User: The target is Addiction module antidote protein, from Sphingomonas.

Target sequence: MAIPTTPFDAAKYLTDAESQLELLNEALDTKSAPVVVHAIRTIVRARGIAEPTTKLDIDPTALSEVVAEGPDPTIAATLAVLHGLGFELQARIKSKAT

Starting nanobody, numbered sequentially: QVQLVESGGGLVQAGGSLRLSCAASRRSSSIVIMAWFRQAPGKEREFVAKIYTRSGSTTYGDSVKGRFTISRDKGKNTVYLQMDSLKPEDTAVYYCAAIAFVEFGRRVSIDIYWGQGTQVTVSS

The predicted pose of the binder on its target:
Amino acid sequence: MAIPTTPFDAAKYLTDAESQLELLNEALDTKSAPVVVHAIRTIVRARGIAEPTTKLDIDPTALSEVVAEGPDPTIAATLAVLHGLGFELQARIKSKAT
Amino acid sequence: QVQLVESGGGLVQAGGSLRLSCAASRRSSSIVIMAWFRQAPGKEREFVAKIYTRSGSTTYGDSVKGRFTISRDKGKNTVYLQMDSLKPEDTAVYYCAAIAFVEFGRRVSIDIYWGQGTQVTVSS
Repeated sequence: MAIPTTPFDAAKYLTDAESQLELLNEALDTKSAPVVVHAIRTIVRARGIAEPTTKLDIDPTALSEVVAEGPDPTIAATLAVLHGLGFELQARIKSKAT
Repeated sequence: QVQLVESGGGLVQAGGSLRLSCAASRRSSSIVIMAWFRQAPGKEREFVAKIYTRSGSTTYGDSVKGRFTISRDKGKNTVYLQMDSLKPEDTAVYYCAAIAFVEFGRRVSIDIYWGQGTQVTVSS
């Protein structure tokens, strides 16, 4: 018997803030700009699903730069989008854990 | 890519217990969330429980709070669903799900993966 599959759209399963934070932090741990940018794009899409009539309080130029296909966005645009999504970044000293 | 295999379903009397397992295998992927969903005949797929792999925090659907417990084997990508105080309305196919990053060169996707499901039947 074939088992039904559902469409791929992870964003619709990431509409809560805790899931978005976990996604962002996991992306940051990869130390890969493409992964981080893709996570931010997914979070923007997830916010649109959760609140389809609410405009994000994000500078449109920065948002356009982050969501565009092509080269990595600037740090300035990335920080502006993260701040508009309600995230803060902090640095910590790397752990030599284990 | 992530492959998910559920086990532990079966027939049980109301008030009884079952424990479901979901083993995940993965290549070039990083799992962020593991979850259980269920689908009863004629109904939409319903969220049951999830666990965040980074923090270990858990969240439950309202209909199962206090009766079901999701947990994870830290040495493996295996999650469990302990189902206690089972009711006939818990009868459904239970699906394991994982949300993961997949890297392929400079391409990244964030996808949800589903198991094939395991039947749980609770008789009155």

Advisor: Nothing here is measured: all structures and effects on binding are computed predictions.

User: The binder's Ser30 hydrogen-bonds to target Glu26, Arg54 meets Asn25 and pairs with Asp29 near the like-charged Arg92, and Glu103 touches Val35. Is predicted binding impaired by S30D/R54S/E103T?

Advisor: Yes, impaired. Ser54 bonds to target Glu26, but Asp30 makes no lasting contact and Thr103 only grazes Val35. Losing a salt bridge and adding acid beside an acidic helix probably both hurt.

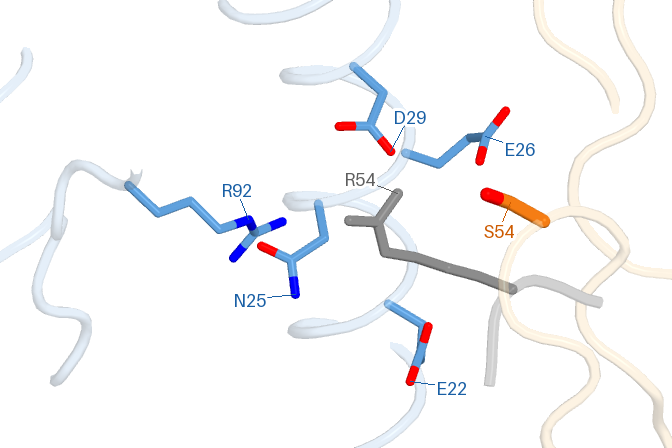
R54S near target Glu26, Asp29 and Arg92, with the old side chain gray, the new one orange and target residues blue. Only one of the repeated predictions is pictured each time, with dashes for its possible hydrogen bonds; some don't hold up in repeat predictions, and the text doesn't count them.

User: Binder Val32 rests on target Glu22, Leu23 and Glu26, and Ile110 on Leu23, His38, Ala39 and Thr42. Is the interaction likely to be reinforced by V32K/R54K/I110Y?

Advisor: No, likely badly undermined. No reliable binding arrangement emerges. Lysine and tyrosine may be too large for those sites.

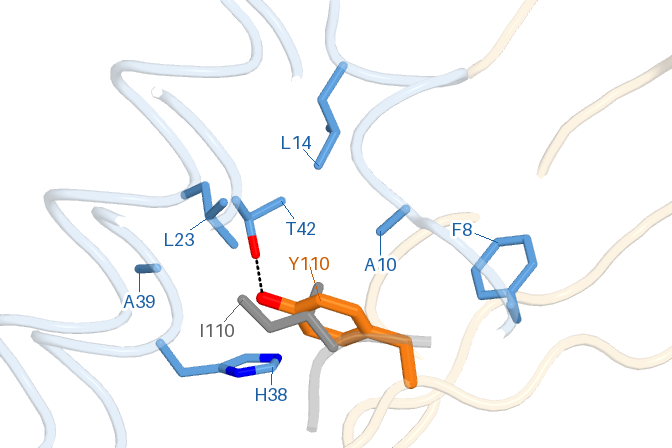
I110Y near target Leu23, His38 and Thr42.

User: Binder Phe101 covers target Leu23, Glu26, Ala27, Val35 and Ala39. Can you tell me whether S30D/F101W/E103D/I110F improves or worsens predicted binding?

Advisor: It worsens it greatly, again without a trustworthy placement. Enlarging both 101 and 110 may crowd the surface around target Leu23.

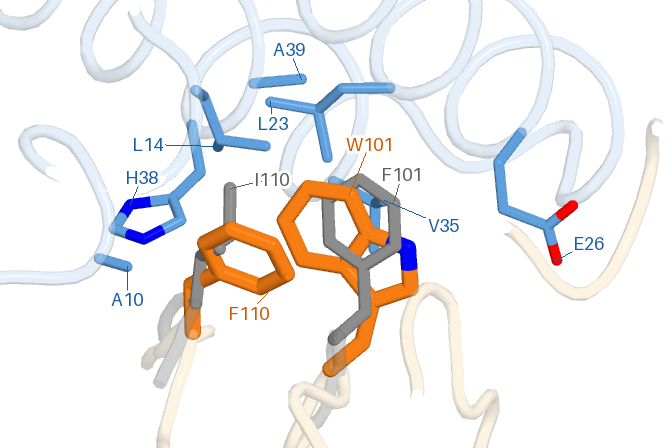
F101W and I110F near target Leu23, Val35 and His38.

User: Is predicted binding impaired by I110T alone, replacing the isoleucine against target Leu23, His38, Ala39 and Thr42?

Advisor: Not at all; it's enhanced, and this mutant becomes the reference. Thr110 hydrogen-bonds to target His38 and Thr42, and its backbone bonds to Ala10 and His38. Binder Ile99 reaches Ala10, while Ile112 pairs backbones with Phe8. A smaller, polar side chain seems to let CDR3 settle against the target's loop.

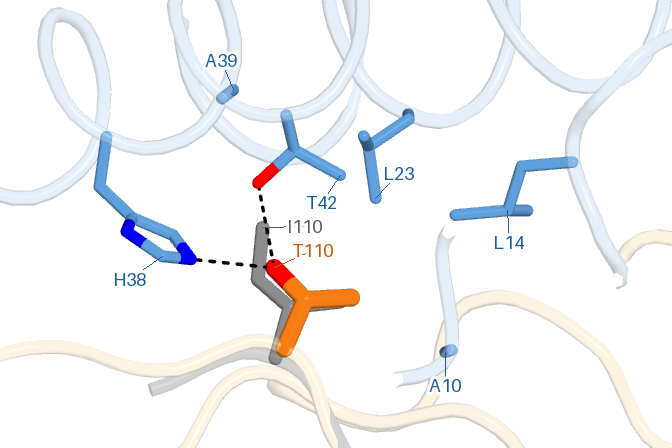
I110T near target Ala10, His38 and Thr42.

User: Binder Ile31 grazes target Glu26, while Val108 contacts Pro34, Val35 and His38, bonding to the last through its backbone. Is the interaction likely to be reinforced by I31Y/R54G/V108L?

Advisor: No, likely undermined. Tyr31 adds little, and Leu108 keeps the packing without the backbone bond. Gly54 gives up the salt bridge to target Asp29, another plausible cost.

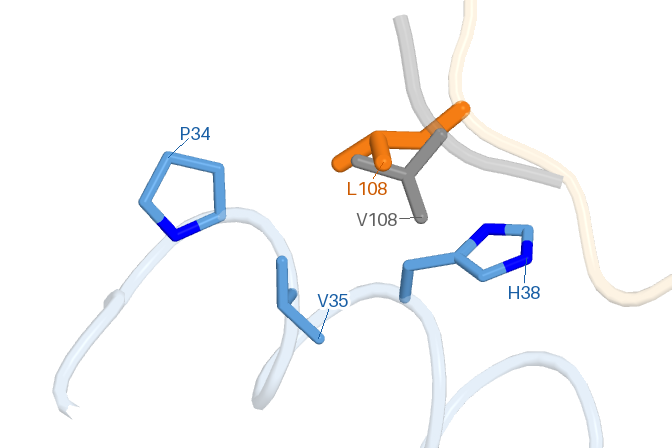
V108L near target Pro34, Val35 and His38.

User: Binder Val32 now sits against target Leu23 and Glu26. Does V32G improve or worsen predicted binding?

Advisor: It worsens it sharply. Glycine hardly reaches the target, binder Ser55 loses its bond to Glu22, and Ile99 and Thr110 let go of Ala10. Valine's packing apparently steadies the wider interface.

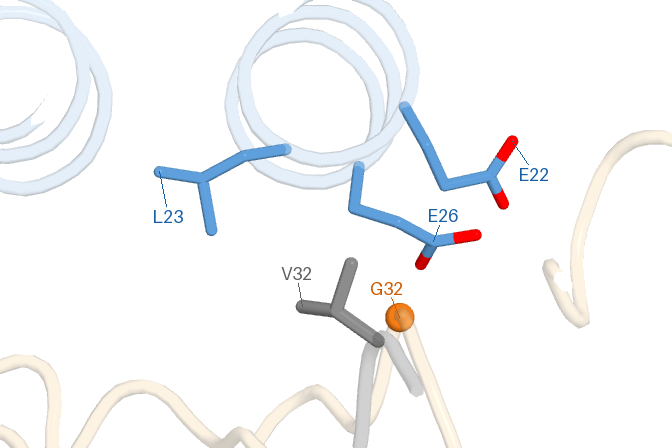
V32G near target Glu22, Leu23 and Glu26.

User: Binder Ser30 now only brushes target Glu26, and Arg106 brushes Pro34. Phe101 covers the Leu23 patch, and Asp111 touches Phe8. Is predicted binding impaired by S30R/F101I/R106T/D111Y?

Advisor: No, it's enhanced, making this the reference. Arg30 forms a salt bridge with target Glu26 and touches Thr30. Ile101 keeps phenylalanine's partners except Ala39, Tyr111 lies on Phe8, and Thr106 stays clear. The backbones of binder Thr53 and Arg54 bond to Glu22, though Thr110 loses Thr42. Better charge matching may help, but no edit is isolated.

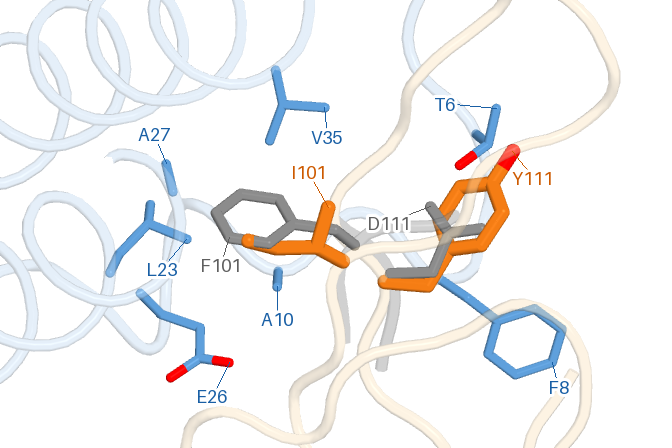
F101I and D111Y near target Phe8, Leu23 and Val35.

User: Binder Lys50 pairs with target Asp16 and bonds to Ser19. Tyr52 bonds to both and touches Glu18 and Glu22. Is the interaction likely to be reinforced by V32P/K50E/Y52D/Y111W?

Advisor: No, likely severely undermined, with no dependable docking. The new acids would face an acidic patch, suggesting repulsion, and proline could distort CDR1.

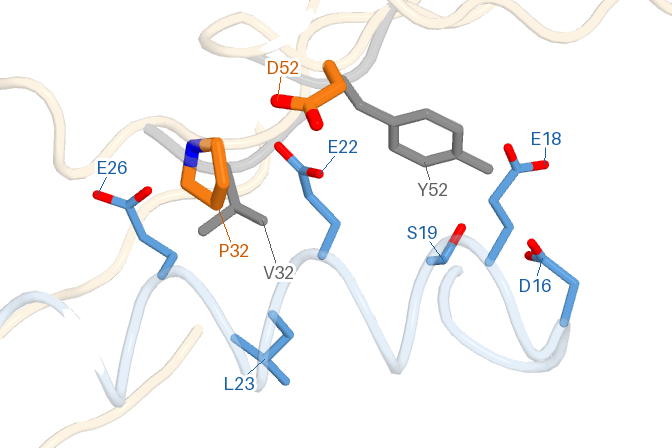
Y52D and V32P, laid onto the reference's pose, near target Asp16, Glu18 and Glu22.

User: Binder Ile101 contacts target Leu23 and Val35, Thr110 bonds to Ala10 and His38, and Ile112 meets Phe8, Ala10 and Tyr13. Can you tell me whether I101M/T110W/I112M improves or worsens modelled binding?

Advisor: It worsens it considerably. Trp110 spreads from target Phe8 to Thr42 and Met101 reaches His38, but the binder shifts. The backbone bonds to Phe8 and Ala10 disappear, and binder Val32 and Ile33 lose packing. Tryptophan's bulk may displace the binder.

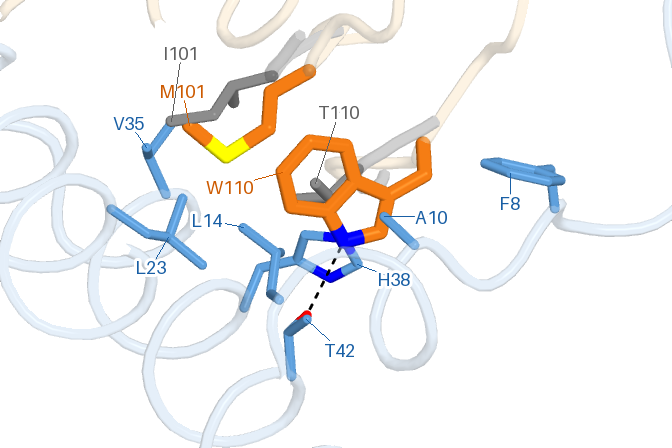
T110W and I101M near target Ala10, Leu23 and His38.

User: Binder Lys50 and Arg54 pair with target Asp16 and Asp29, Ser57 skims Glu18, and Ile101 rests on Leu23. Is predicted binding impaired by K50H/R54H/S57K/I101W?

Advisor: Yes, heavily. Lys57 pairs with target Glu18 and Trp101 extends to Thr30 and His38, but the binder moves and positions 30, 50 and 54 lose their salt bridges. Mostly uncharged histidine is probably a poor substitute here.

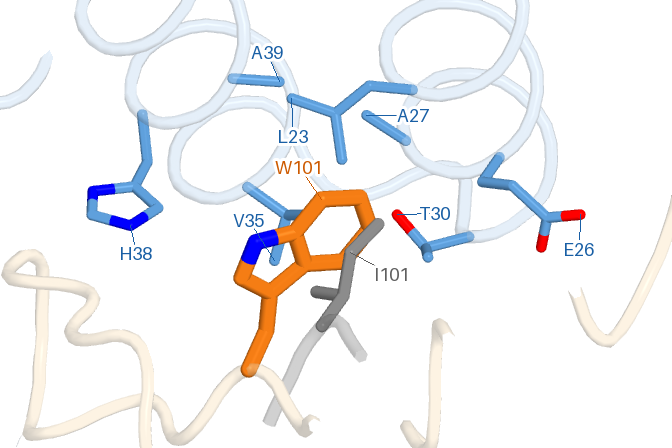
I101W near target Leu23, Thr30 and His38.

User: Binder Val32 touches target Leu23, Tyr52 bonds to Asp16 and Ser19, and the Thr53 and Ile112 backbones bond to Glu22 and Phe8. Is the interaction likely to be reinforced by V32L/Y52F/T53I/I112K?

Advisor: No, likely much weakened. The binder repositions, those contacts go, and Arg30 releases target Glu26. Phe52 lies on Leu14, Ser19 and Glu22, while Lys112 still touches Phe8. Leucine may overfill position 32, and lysine may suit the hydrophobic site at 112 poorly.

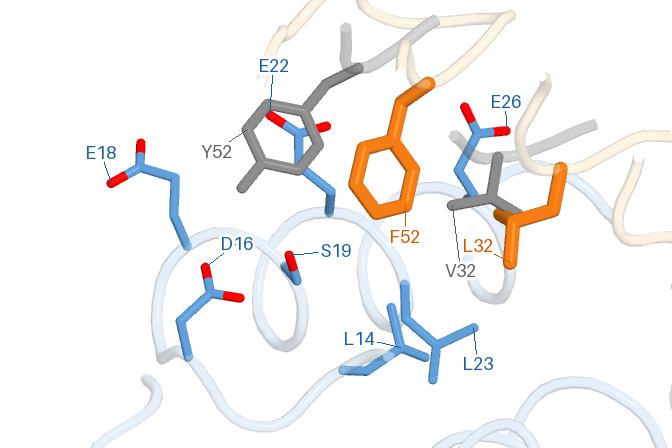
Y52F and V32L near target Ser19, Glu22 and Leu23.

User: Binder Tyr52 bonds to target Asp16 and Ser19, Val102 has no stable partner, and Val108 meets Val35 and His38. Does Y52L/V102T/V108I improve or worsen predicted binding?

Advisor: It improves it, so this becomes the reference. Leu52 rests on target Glu18 and Glu22 without tyrosine's hydrogen bonds, showing they are dispensable here. Thr102 stays free, and Ile108 adds Pro34 while keeping the backbone bond to His38. Binder Arg54 gains a salt bridge with Glu26. A closer fit on both helices may explain the gain.

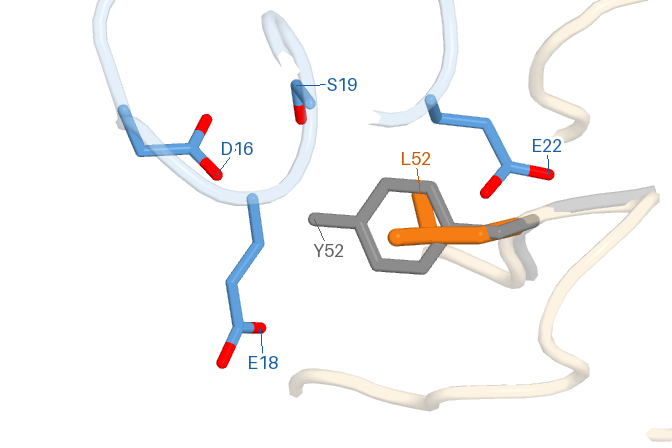
Y52L near target Asp16, Glu18, Ser19 and Glu22.

User: Binder Tyr111 lies against target Pro7 and Phe8. Is predicted binding impaired by Y111W?

Advisor: No, it's preserved, and the reference stays. Trp111 keeps only target Phe8, while binder Thr110 picks up Leu23 and Thr42. The larger ring seems to offer no net advantage.

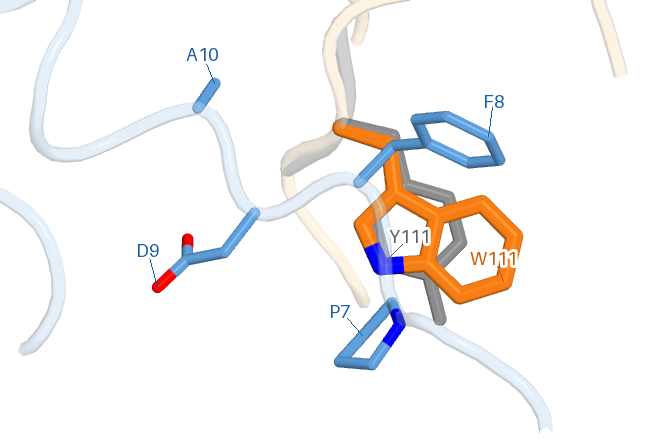
Y111W near target Pro7 and Phe8.

User: Binder Glu103 grazes target Val35, and Phe104 makes no regular contact. Is the interaction likely to be reinforced by E103Q/F104I/Y111E?

Advisor: No, likely left as is, and the reference stands. Gln103 and Ile104 remain peripheral, and Glu111 still touches target Phe8. Position 111 apparently needs no aromatic ring.

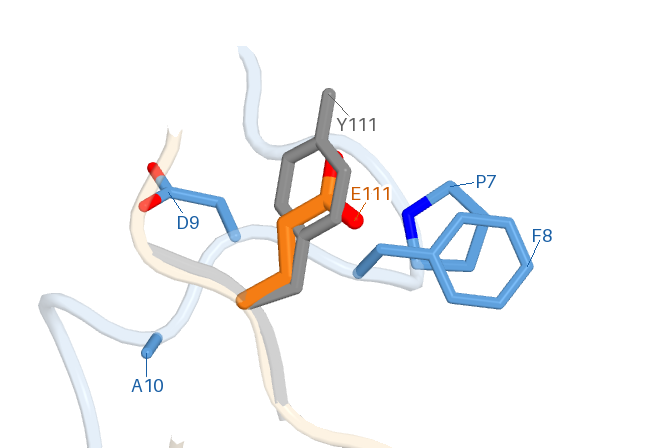
Y111E near target Pro7 and Phe8.

User: Binder Arg30 pairs with target Glu26 and Asp29, Ile108 covers Pro34, Val35 and His38, and Thr110 bonds to Ala10 and His38. Can you tell me whether R30A/I108M/T110Q improves or worsens predicted binding?

Advisor: It worsens it markedly. Ala30 cannot form salt bridges, and Met108 retains only target Val35. Gln110 bonds to His38 and Thr42 but loses its backbone bonds, suggesting polarity alone cannot replace threonine, though the other losses could also be responsible.

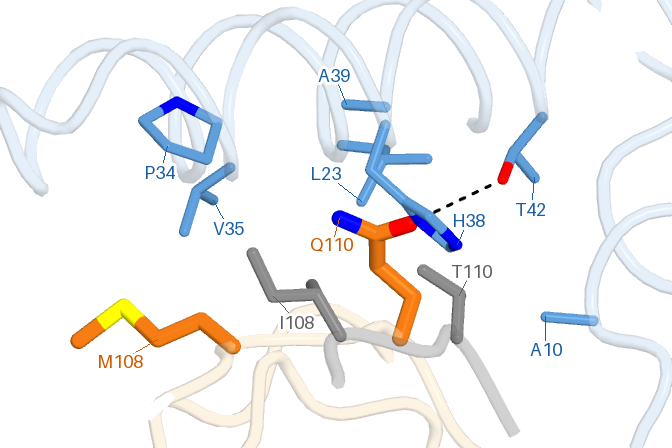
T110Q and I108M near target Ala10, Val35 and His38.

User: Binder Lys50 holds target Asp16 and Ser19, Thr53 bonds to Glu22, Ser109 brushes His38, and Thr110 bonds to Ala10 and His38. Is predicted binding impaired by K50R/T53Y/S109N/T110Y?

Advisor: Yes, greatly. Arg50 keeps target Asp16 but loses Ser19, Tyr53 retains the backbone bond to Glu22, and Asn109 loses touch. Tyr110 keeps Ala10 and bonds to Val35's backbone instead of His38. Bulk at 110 is again a suspect, though never tested alone.

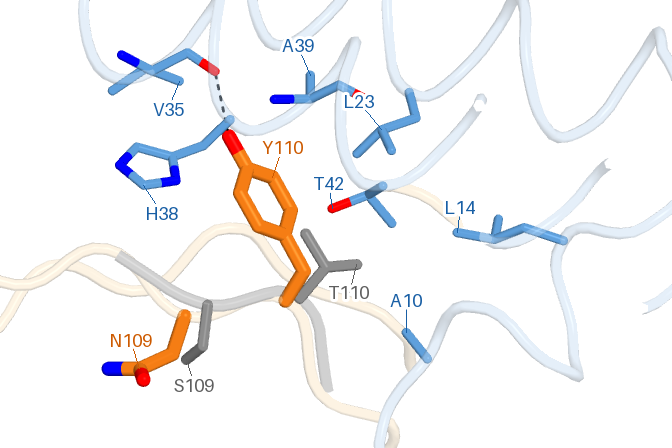
T110Y and S109N near target Ala10, Val35 and His38.

User: Which design comes out best overall?

Advisor: The last reference, which carries I110T, S30R/F101I/R106T/D111Y and Y52L/V102T/V108I. It is predicted to bind far better than the start, with a confidently modelled interface.

Final sequence: QVQLVESGGGLVQAGGSLRLSCAASRRSSRIVIMAWFRQAPGKEREFVAKILTRSGSTTYGDSVKGRFTISRDKGKNTVYLQMDSLKPEDTAVYYCAAIAITEFGTRISTYIYWGQGTQVTVSS

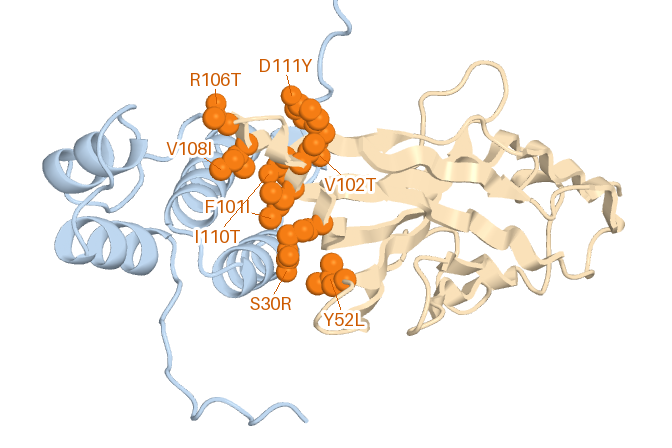
The final complex, target pale blue and binder pale orange, with side chains that differ from the start as orange spheres.

User: What does this target want from a binder?

Advisor: The predictions favor positive charge facing its acidic residues: binder Lys50 at Asp16, and Arg30 and Arg54 at Glu26 and Asp29. They favor moderate aliphatic side chains on its helices: Val32 and Ile101 around Leu23, Leu52 by Glu18 and Glu22, and Ile108 by Pro34, Val35 and His38. Binder Phe37, Ile99, Ile112 and Trp114 surround target Tyr13.

Position 110 does best with small, polar threonine, which bonds to target His38 and, along with Ile112, pairs backbones with the loop at Ala10 and Phe8. Binder positions 103, 104 and 111 look tolerant.

The predictions argue against glycine at 32 and, from combined edits only, against larger residues at 32 or 110, tryptophan at 101, acids at 30, 50 or 52, and replacing Lys50 or Arg54.